The target was a carboxymuconolactone decarboxylase-like domain-containing protein from Ignavibacterium.

Target sequence: MSLIKKNNSYYMTSIEILALITASAASGKIKYFDSLVKLSLQKRISKKKIYEALLQNYLFCGFPSALYYLKRFHHLSKYKPESYKLNLTGLKDKGIKTSKFIYGEKLPKLVSNVKKFSPELAEWLITEGYGKVISRKHLSMKEREACIISVLSVQMFEDQLVSHLYGGIRIGLSVKQISSLISNLTLINCNYQKNFGLKVLDKIVQKKNLIF

Starting minibinder sequence: DPFSELYAGLSEEEKADVIIHRLAARLEADEGLSPEQRARRRALLERTIEAAKAGSPAFDSLVEEFYESR

Folding the sequences together gives this model.
């Protein structure tokens, strides 16, 4: 076997491993999830970052999936989370600030479009999604968007993926970085979803005429 | 071994594709390169891609050279 096969995972960055952990959880790839968590611990990736990445997954996968994989992470890593007390003060202001940082001028249209079919989710995206969860510390915005893009590629939600591809590029993920993150889905046996994600990325690049 | 498990089910073509996407991302992200350094590394990436298409045993050494050359 070649030298590169022996050392291939050596060249993966923490952001790539974090994104694969969350994608493996979102796709139900339990064996790959366990292997990626073990790899992240061997590479001394922050347990708090892995926790945050799995915590935000409930926004995309729901409570049952998030509870299952957080419990599994706890077992594999012995990570002991900090105590938490819910503070509802200022969630709307935090949510507007965080979502505006990601989406800029597109935020009002995005919110108004959701409001047409779900006024509750239009509010909860801001307060719950961006105010309570995505604004949390310990993961950078690039790390959060890398995880979200990988999860949405696996779930094959095109419209939501388009929004987060836009947001990810706007906050500084390059098209080549995103292409690599989506290409990594091959490593967890998600080739169909990889092809889907790359096709959506290509549409955005062509439509926006992004110059890199 | 978690490293082996990530790659155990992939064809050589699939492994090469994942690696090439990663190299392209690393080259794009390296802001410290002079135009001449960037041109050299892009040429190395192109040679690596051609080695993958050809099924050449040089692929592994070209990937290592890419990481070692920065």
């Amino acid at each position: 076997m070649s030298l590169i096969k022996k050392n291939n995972s050596y060249y993966m960055t923490s952001i790539e491993i974090l994104a694969l952990i969350t994608a493996s959880a979102a796709s139900g790839k339990i064996k790959y999830f366990d292997s990626l968590v073990k790899l992240s611990l061997q590479k001394r990736i922050s347990k708090k970052k892995i926790y945050e990445a799995l915590l935000q997954n409930y926004l995309f996968c729901g409570f049952p999936s998030a509870l299952y994989y957080l419990k599994r992470f706890h077992h594999l890593s012995k990570y002991k989370p900090e105590s938490y007390k819910l503070n509802l003060t200022g969630l709307k202001d935090k949510g507007i600030k965080t979502s505006k940082f990601i989406y800029g001028e597109k935020l009002p249209k995005l919110v108004s479009n959701v409001k047409k079919f779900s006024p509750e989710l239009a509010e909860w995206l801001i307060t719950e999604g961006y105010g309570k969860v995505i604004s949390r510390k310990h993961l950078s915005m690039k790390e959060r968007e890398a995880c979200i893009i990988s999860v949405l590629s696996v779930q094959m939600f095109e419209d939501q993926l388009v929004s987060h591809l836009y947001g990810g590029i706007r906050i500084g993920l390059s098209v080549k970085q995103i292409s690599s993150l989506i290409s990594n889905l091959t490593l967890i046996n998600c080739n169909y979803q990889k092809n889907f994600g790359l096709k959506v990325l290509d549409k955005i690049v062509q439509k926006k005429n992004l110059i890199f | 071994d978690p490293f082996s498990e990530l790659y155990a089910g992939l064809s050589e073509e699939e492994k090469a594709d994942v690696i090439i996407h990663r190299l392209a991302a690393r080259l794009e992200a390296d802001e410290g390169l002079s135009p001449e350094q960037r041109a050299r590394r892009r040429a190395l990436l192109e040679r690596t891609i051609e080695a993958a298409k050809a099924g050449s045993p040089a692929f592994d050494s070209l990937v290592e050279e890419f990481y070692e050359s920065r």

All structures and effects described here came from computation, not from experiments.

## Position 19

The first mutant swapped I to T at position 19, in the binder's second helix, where the isoleucine rested against the target's N8. Its affinity was estimated to be far lower than that of the running best, the starting design. No reliable binding pose emerged. Threonine is smaller and more polar, so it may have removed hydrophobic support, and I19 stayed.

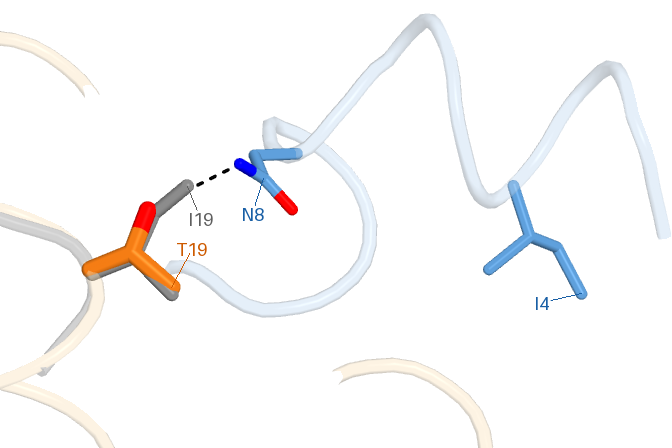
I to T at binder position 19, with the old side chain gray, the new one orange, and target residues I4 and N8 blue. Each close-up shows one of several predicted models, with close polar atoms joined by dashes; the text follows the consensus of the predictions, so the two can differ.

## Positions 60 and 67

Two swaps came in helix 4: D to A at position 60 and Y to F at position 67. D60 grazed the target's S2, L3 and I4, while Y67 leaned on its Y11. In the prediction, this mutant behaved as a binder equivalent to the running best and was not kept. A60 remained peripheral, F67 still met target Y11, and binder E12 reached target L3. The tyrosine's hydroxyl seemed dispensable in this pose.

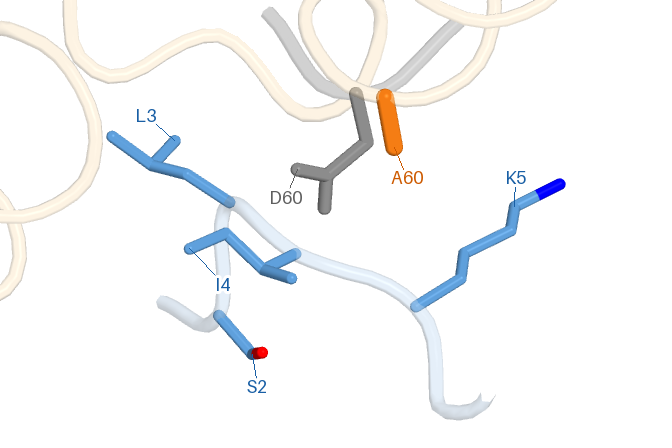
D to A at position 60, with target residues S2, L3, I4 and K5.

## Positions 21 and 63

Next were H to F at position 21 and V to Y at position 63. H21, in helix 2, lay against the target's S179, S180 and S183; V63, in helix 4, had no steady target contact. Against the running best, predicted binding was judged far worse, and both swaps were dropped. With no dependable pose, the cause was unclear: phenylalanine offers serines no polar group, and a bulky Y63 might have disturbed the binder's fold.

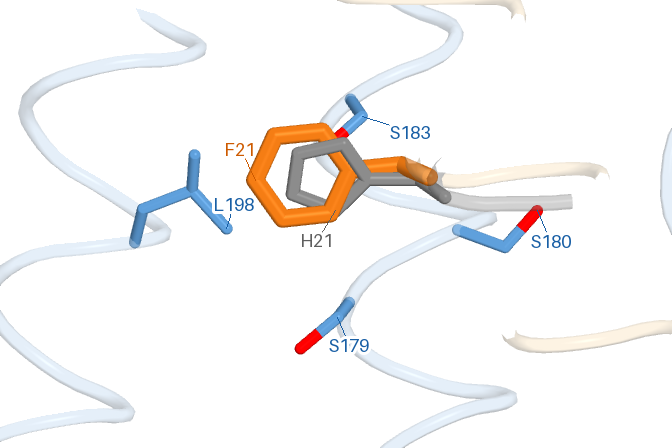
H to F at position 21, with target residues S179, S180, S183 and L198.

## Position 7

Y to K at position 7 replaced a helix 1 ring that touched the target's N8 and L187. The computed takeaway: binding deteriorated sharply. The mutant found no convincing pose, perhaps because a flexible, charged lysine covers a leucine poorly. Y7 stayed.

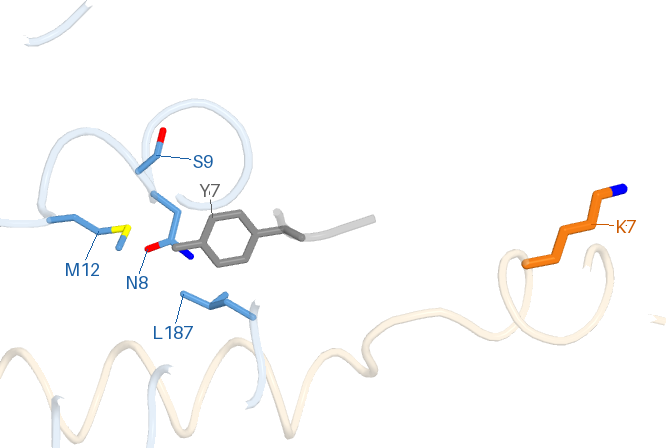
Y to K at position 7, overlaid on the earlier pose, with target residues N8, S9, M12 and L187.

## Position 3

F to E at position 3 replaced another helix 1 ring, which sat against the target's S9 and L39. The swap was predicted to make a tighter binder, and this mutant became the running best.

The pose shifted. E3 contacted the target's Y11, M12 and L39, hydrogen-bonded to the M12 backbone and formed a salt bridge with K43. Those polar bonds, unavailable to phenylalanine's side chain, probably explained the gain. Binder R22 and Y67 also reached target Y10, while binder P2, Y7 and V18 lost some contact.

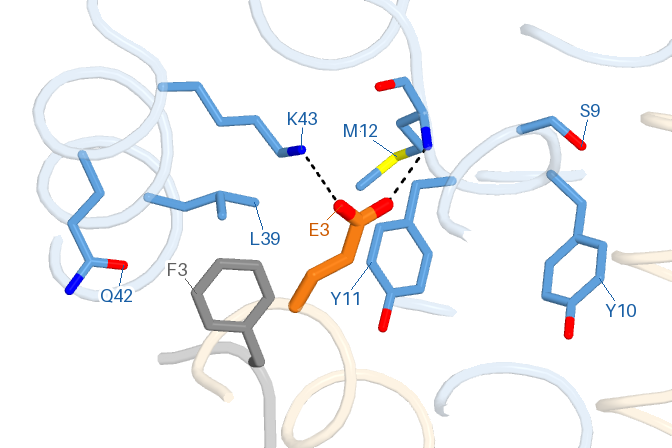
F to E at position 3, with target residues including Y11, M12, L39 and K43.

## Positions 6, 23 and 26

This mutant combined L to E at position 6, L to I at position 23 and R to Y at position 26. L6, in helix 1, touched target L36. In helix 2, L23 brushed target Y10, while R26 bonded to the target's Y11 backbone and paired with its E16.

Affinity was estimated to be far below that of the running best, which stood. No credible pose appeared. Losing the salt bridge or putting a charge beside a leucine could have hurt, but the swaps were not tested separately.

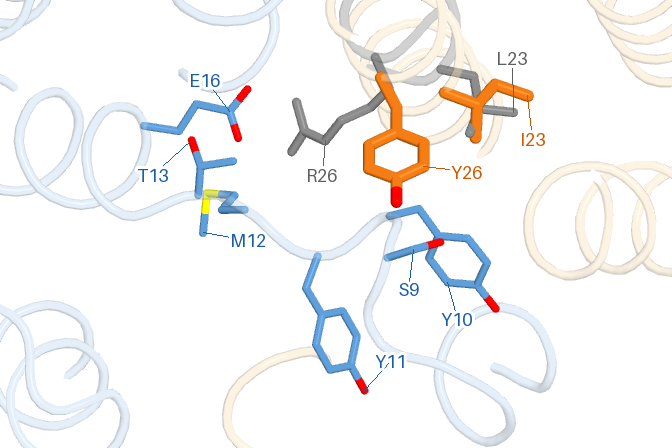
R to Y at position 26 and L to I at position 23, overlaid on the earlier pose, with target residues including Y10, Y11 and E16.

## Position 19 again

I to L at position 19 altered a residue that now only skimmed the target's L3. The modelled mutant behaved much like the running best and was set aside. L19 settled against target Y10, but binder Y67 lost that contact and binder V63 left target L3. Together with the threonine result, this suggested that hydrophobic bulk mattered more here than exact shape.

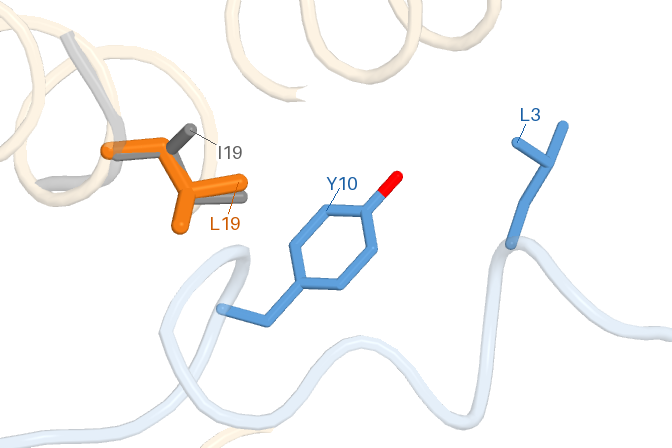
I to L at position 19, with target residues L3 and Y10.

## Positions 2 and 21

P to I at position 2 came with H to Y at position 21. P2, in helix 1, touched the target's L39 and Q42; H21 hydrogen-bonded to its S179 and also met S183. Compared with the running best, computed binding was judged better, and both swaps were carried forward.

I2 lay along the target's S35, K38 and L39, and Y21 spanned its S179, S180, S183 and L198. Binder L6 moved from target L36 to Y32, and binder E28 lost some contact. Either larger side chain might have covered its target helix better, though this mutant could not say which.

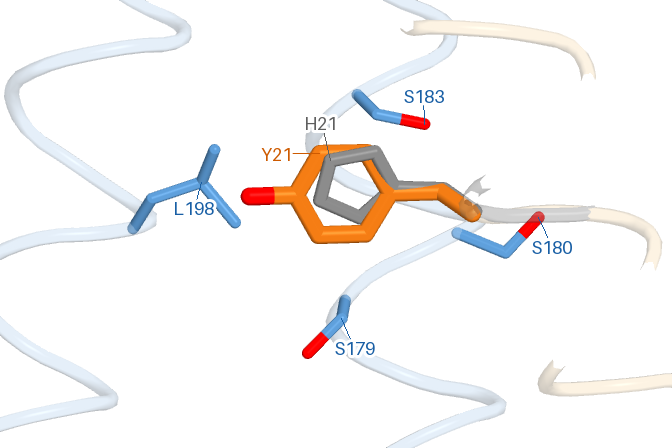
H to Y at position 21, with target residues S179, S180, S183 and L198.

## Position 15

K to E at position 15 reversed the charge of a helix 2 residue that scarcely reached the target's Y10. The predicted takeaway: binding held steady, so K15 remained. E15 hydrogen-bonded to target S2, but a bond so near a chain end, probably exposed to water, may have been worth little.

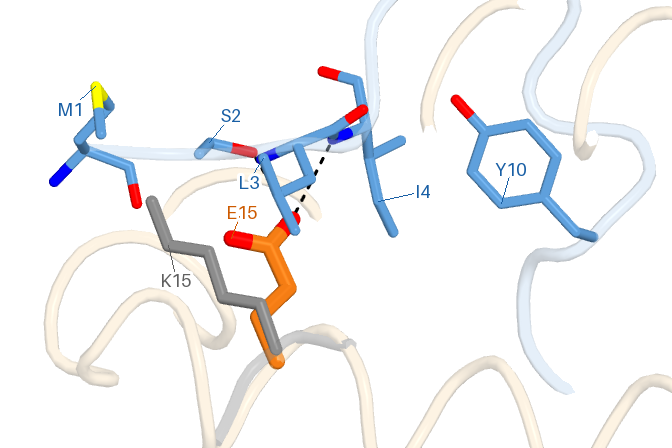
K to E at position 15, with target residues including S2 and Y10.

## Position 60

D to G at position 60 removed a helix 4 side chain that by now had no consistent target contact. The swap was expected to leave binding neither tighter nor looser, and it was not adopted. G60 made a backbone-to-backbone hydrogen bond with target L3, a gain possibly offset by glycine's tendency to destabilize helices.

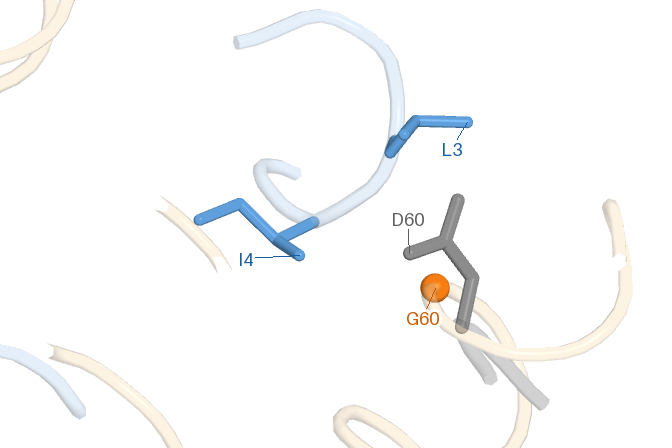
D to G at position 60, with target residues L3 and I4.

## Position 21

Y to H at position 21 restored the original residue, replacing the tyrosine that covered the target's S179, S180, S183 and L198. Affinity was estimated to be close to that of the running best, which kept Y21. Histidine lost target L198 but still met the serines and hydrogen-bonded to S179. Both polar rings seemed to fit, pointing to I2 as the likelier source of the earlier paired gain.

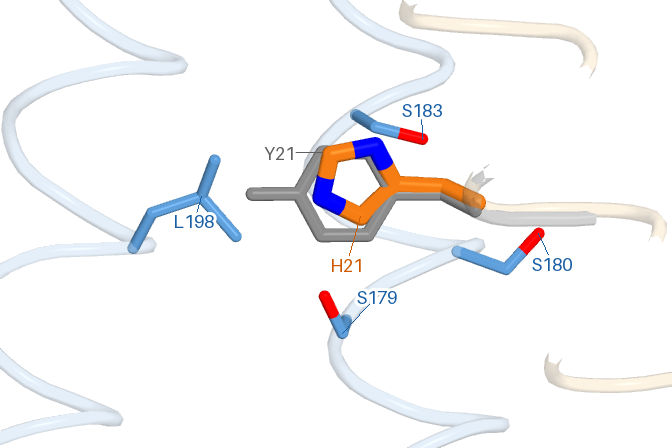
Y to H at position 21, with target residues S179, S180, S183 and L198.

## Positions 18 and 21

V to H at position 18 was paired with Y to Q at position 21, on the same face of helix 2. V18 touched the target's T186, and Y21 its serine patch and L198. In the model, this mutant behaved as a severely compromised binder and was discarded. It had no trustworthy pose. Histidine may have crowded a valine-sized space, or glutamine may have been a poor substitute for a ring.

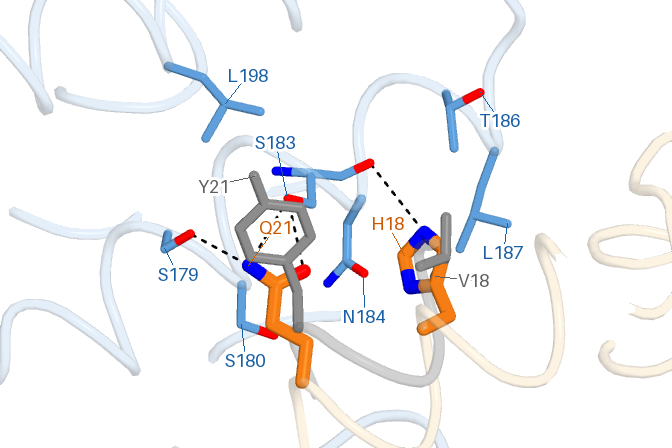
Y to Q at position 21 and V to H at position 18, with target residues including S179, S183, T186 and L198.

## Positions 7 and 22

Next came Y to V at position 7 and R to Y at position 22. Y7 contacted the target's Y10 and L187, while R22, in helix 2, hydrogen-bonded to its N184 and Y10 backbone. Predicted binding was judged far worse than that of the running best, and neither swap survived. The binder could not be placed reliably. Losing the ring at position 7, as in the lysine mutant, or arginine's hydrogen bonds could have been responsible.

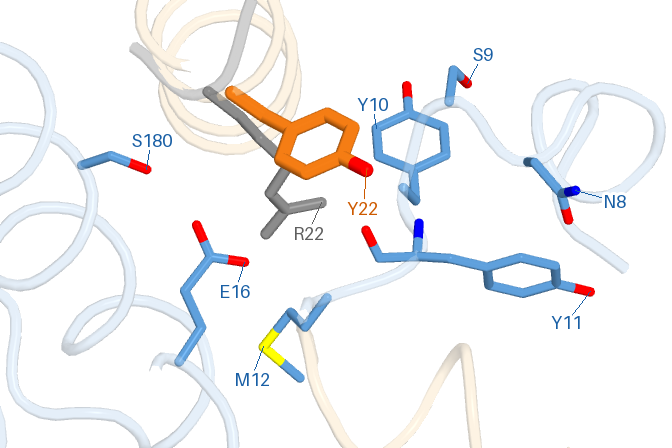
R to Y at position 22, overlaid on the earlier pose, with target residues including Y10, E16 and S180.

## Position 1

D to S at position 1 changed the binder's tip, which grazed the target's Y11. The modelled takeaway: binding held steady, and D1 stayed. Serine made no lasting target contact, suggesting that this position contributed little.

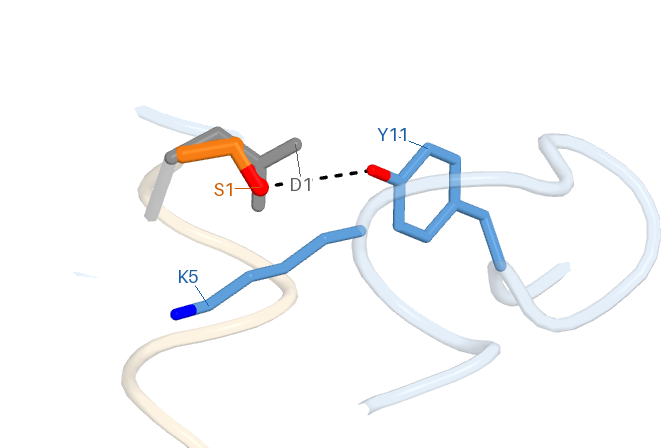
D to S at position 1, with target residues K5 and Y11.

## Positions 15, 28 and 42

This mutant carried K to R at position 15, E to D at position 28 and R to Q at position 42. In helix 2, K15 brushed target Y10, while E28 hydrogen-bonded to the target's S174 and leaned on its K176. R42, in helix 3, had no stable target contact.

Together the swaps were predicted to make a tighter binder than the running best, and all were kept. The contacts did not explain why. D28 had the same partners as E28, neither R15 nor Q42 steadily touched the target, and binder R22 lost its bond to the target's Y10 backbone.

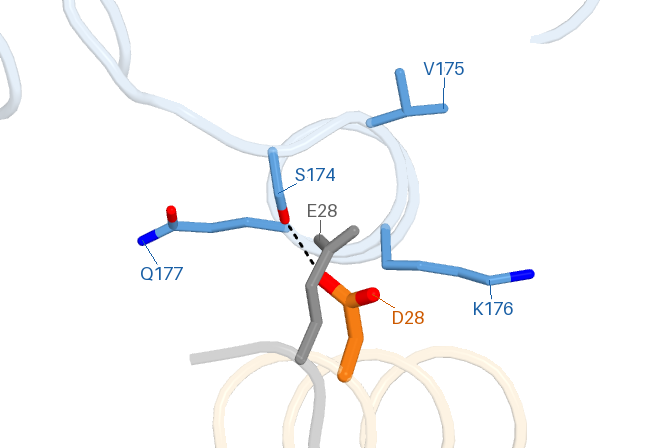
E to D at position 28, with target residues S174, V175, K176 and Q177.

## What the predictions favored

That mutant was the best overall, with a confidently modelled interface and far better predicted binding than the start. It carried I2, E3, R15, Y21, D28 and Q42.

Final sequence: DIESELYAGLSEEERADVIIYRLAARLDADEGLSPEQRARRQALLERTIEAAKAGSPAFDSLVEEFYESR

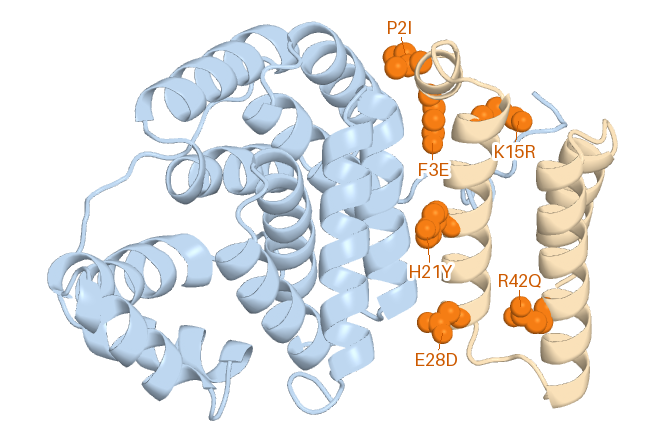
The final complex, with the target pale blue, the binder pale orange and the changed side chains as orange spheres.

The modelled interface rested mainly on the binder's first two helices. In helix 1, the predictions favored glutamate at position 3, facing the target's K43 and M12 backbone, and probably isoleucine at position 2, beside its L39. The binder's aromatic Y7 and aliphatic L10 and V18 gathered around target L187, and its L6 met target Y32.

In helix 2, they favored isoleucine or leucine at position 19 and a polar ring, tyrosine or histidine, at position 21. Charged binder residues supplied polar links: E14 to target N191, R22 to target N184, R26 to target E16, and an acid at position 28 to target S174. From helix 4, Y67 added a ring against the target's S9 and Y10.

Positions 1, 15 and 60 tolerated the swaps tried. The predictions argued against lysine at position 7 and threonine at position 19. Less directly, since those swaps came in combinations, they also discouraged putting polar residues at positions 6 and 18, giving up the polar ring at 21, or trading the arginines at 22 and 26 for tyrosine.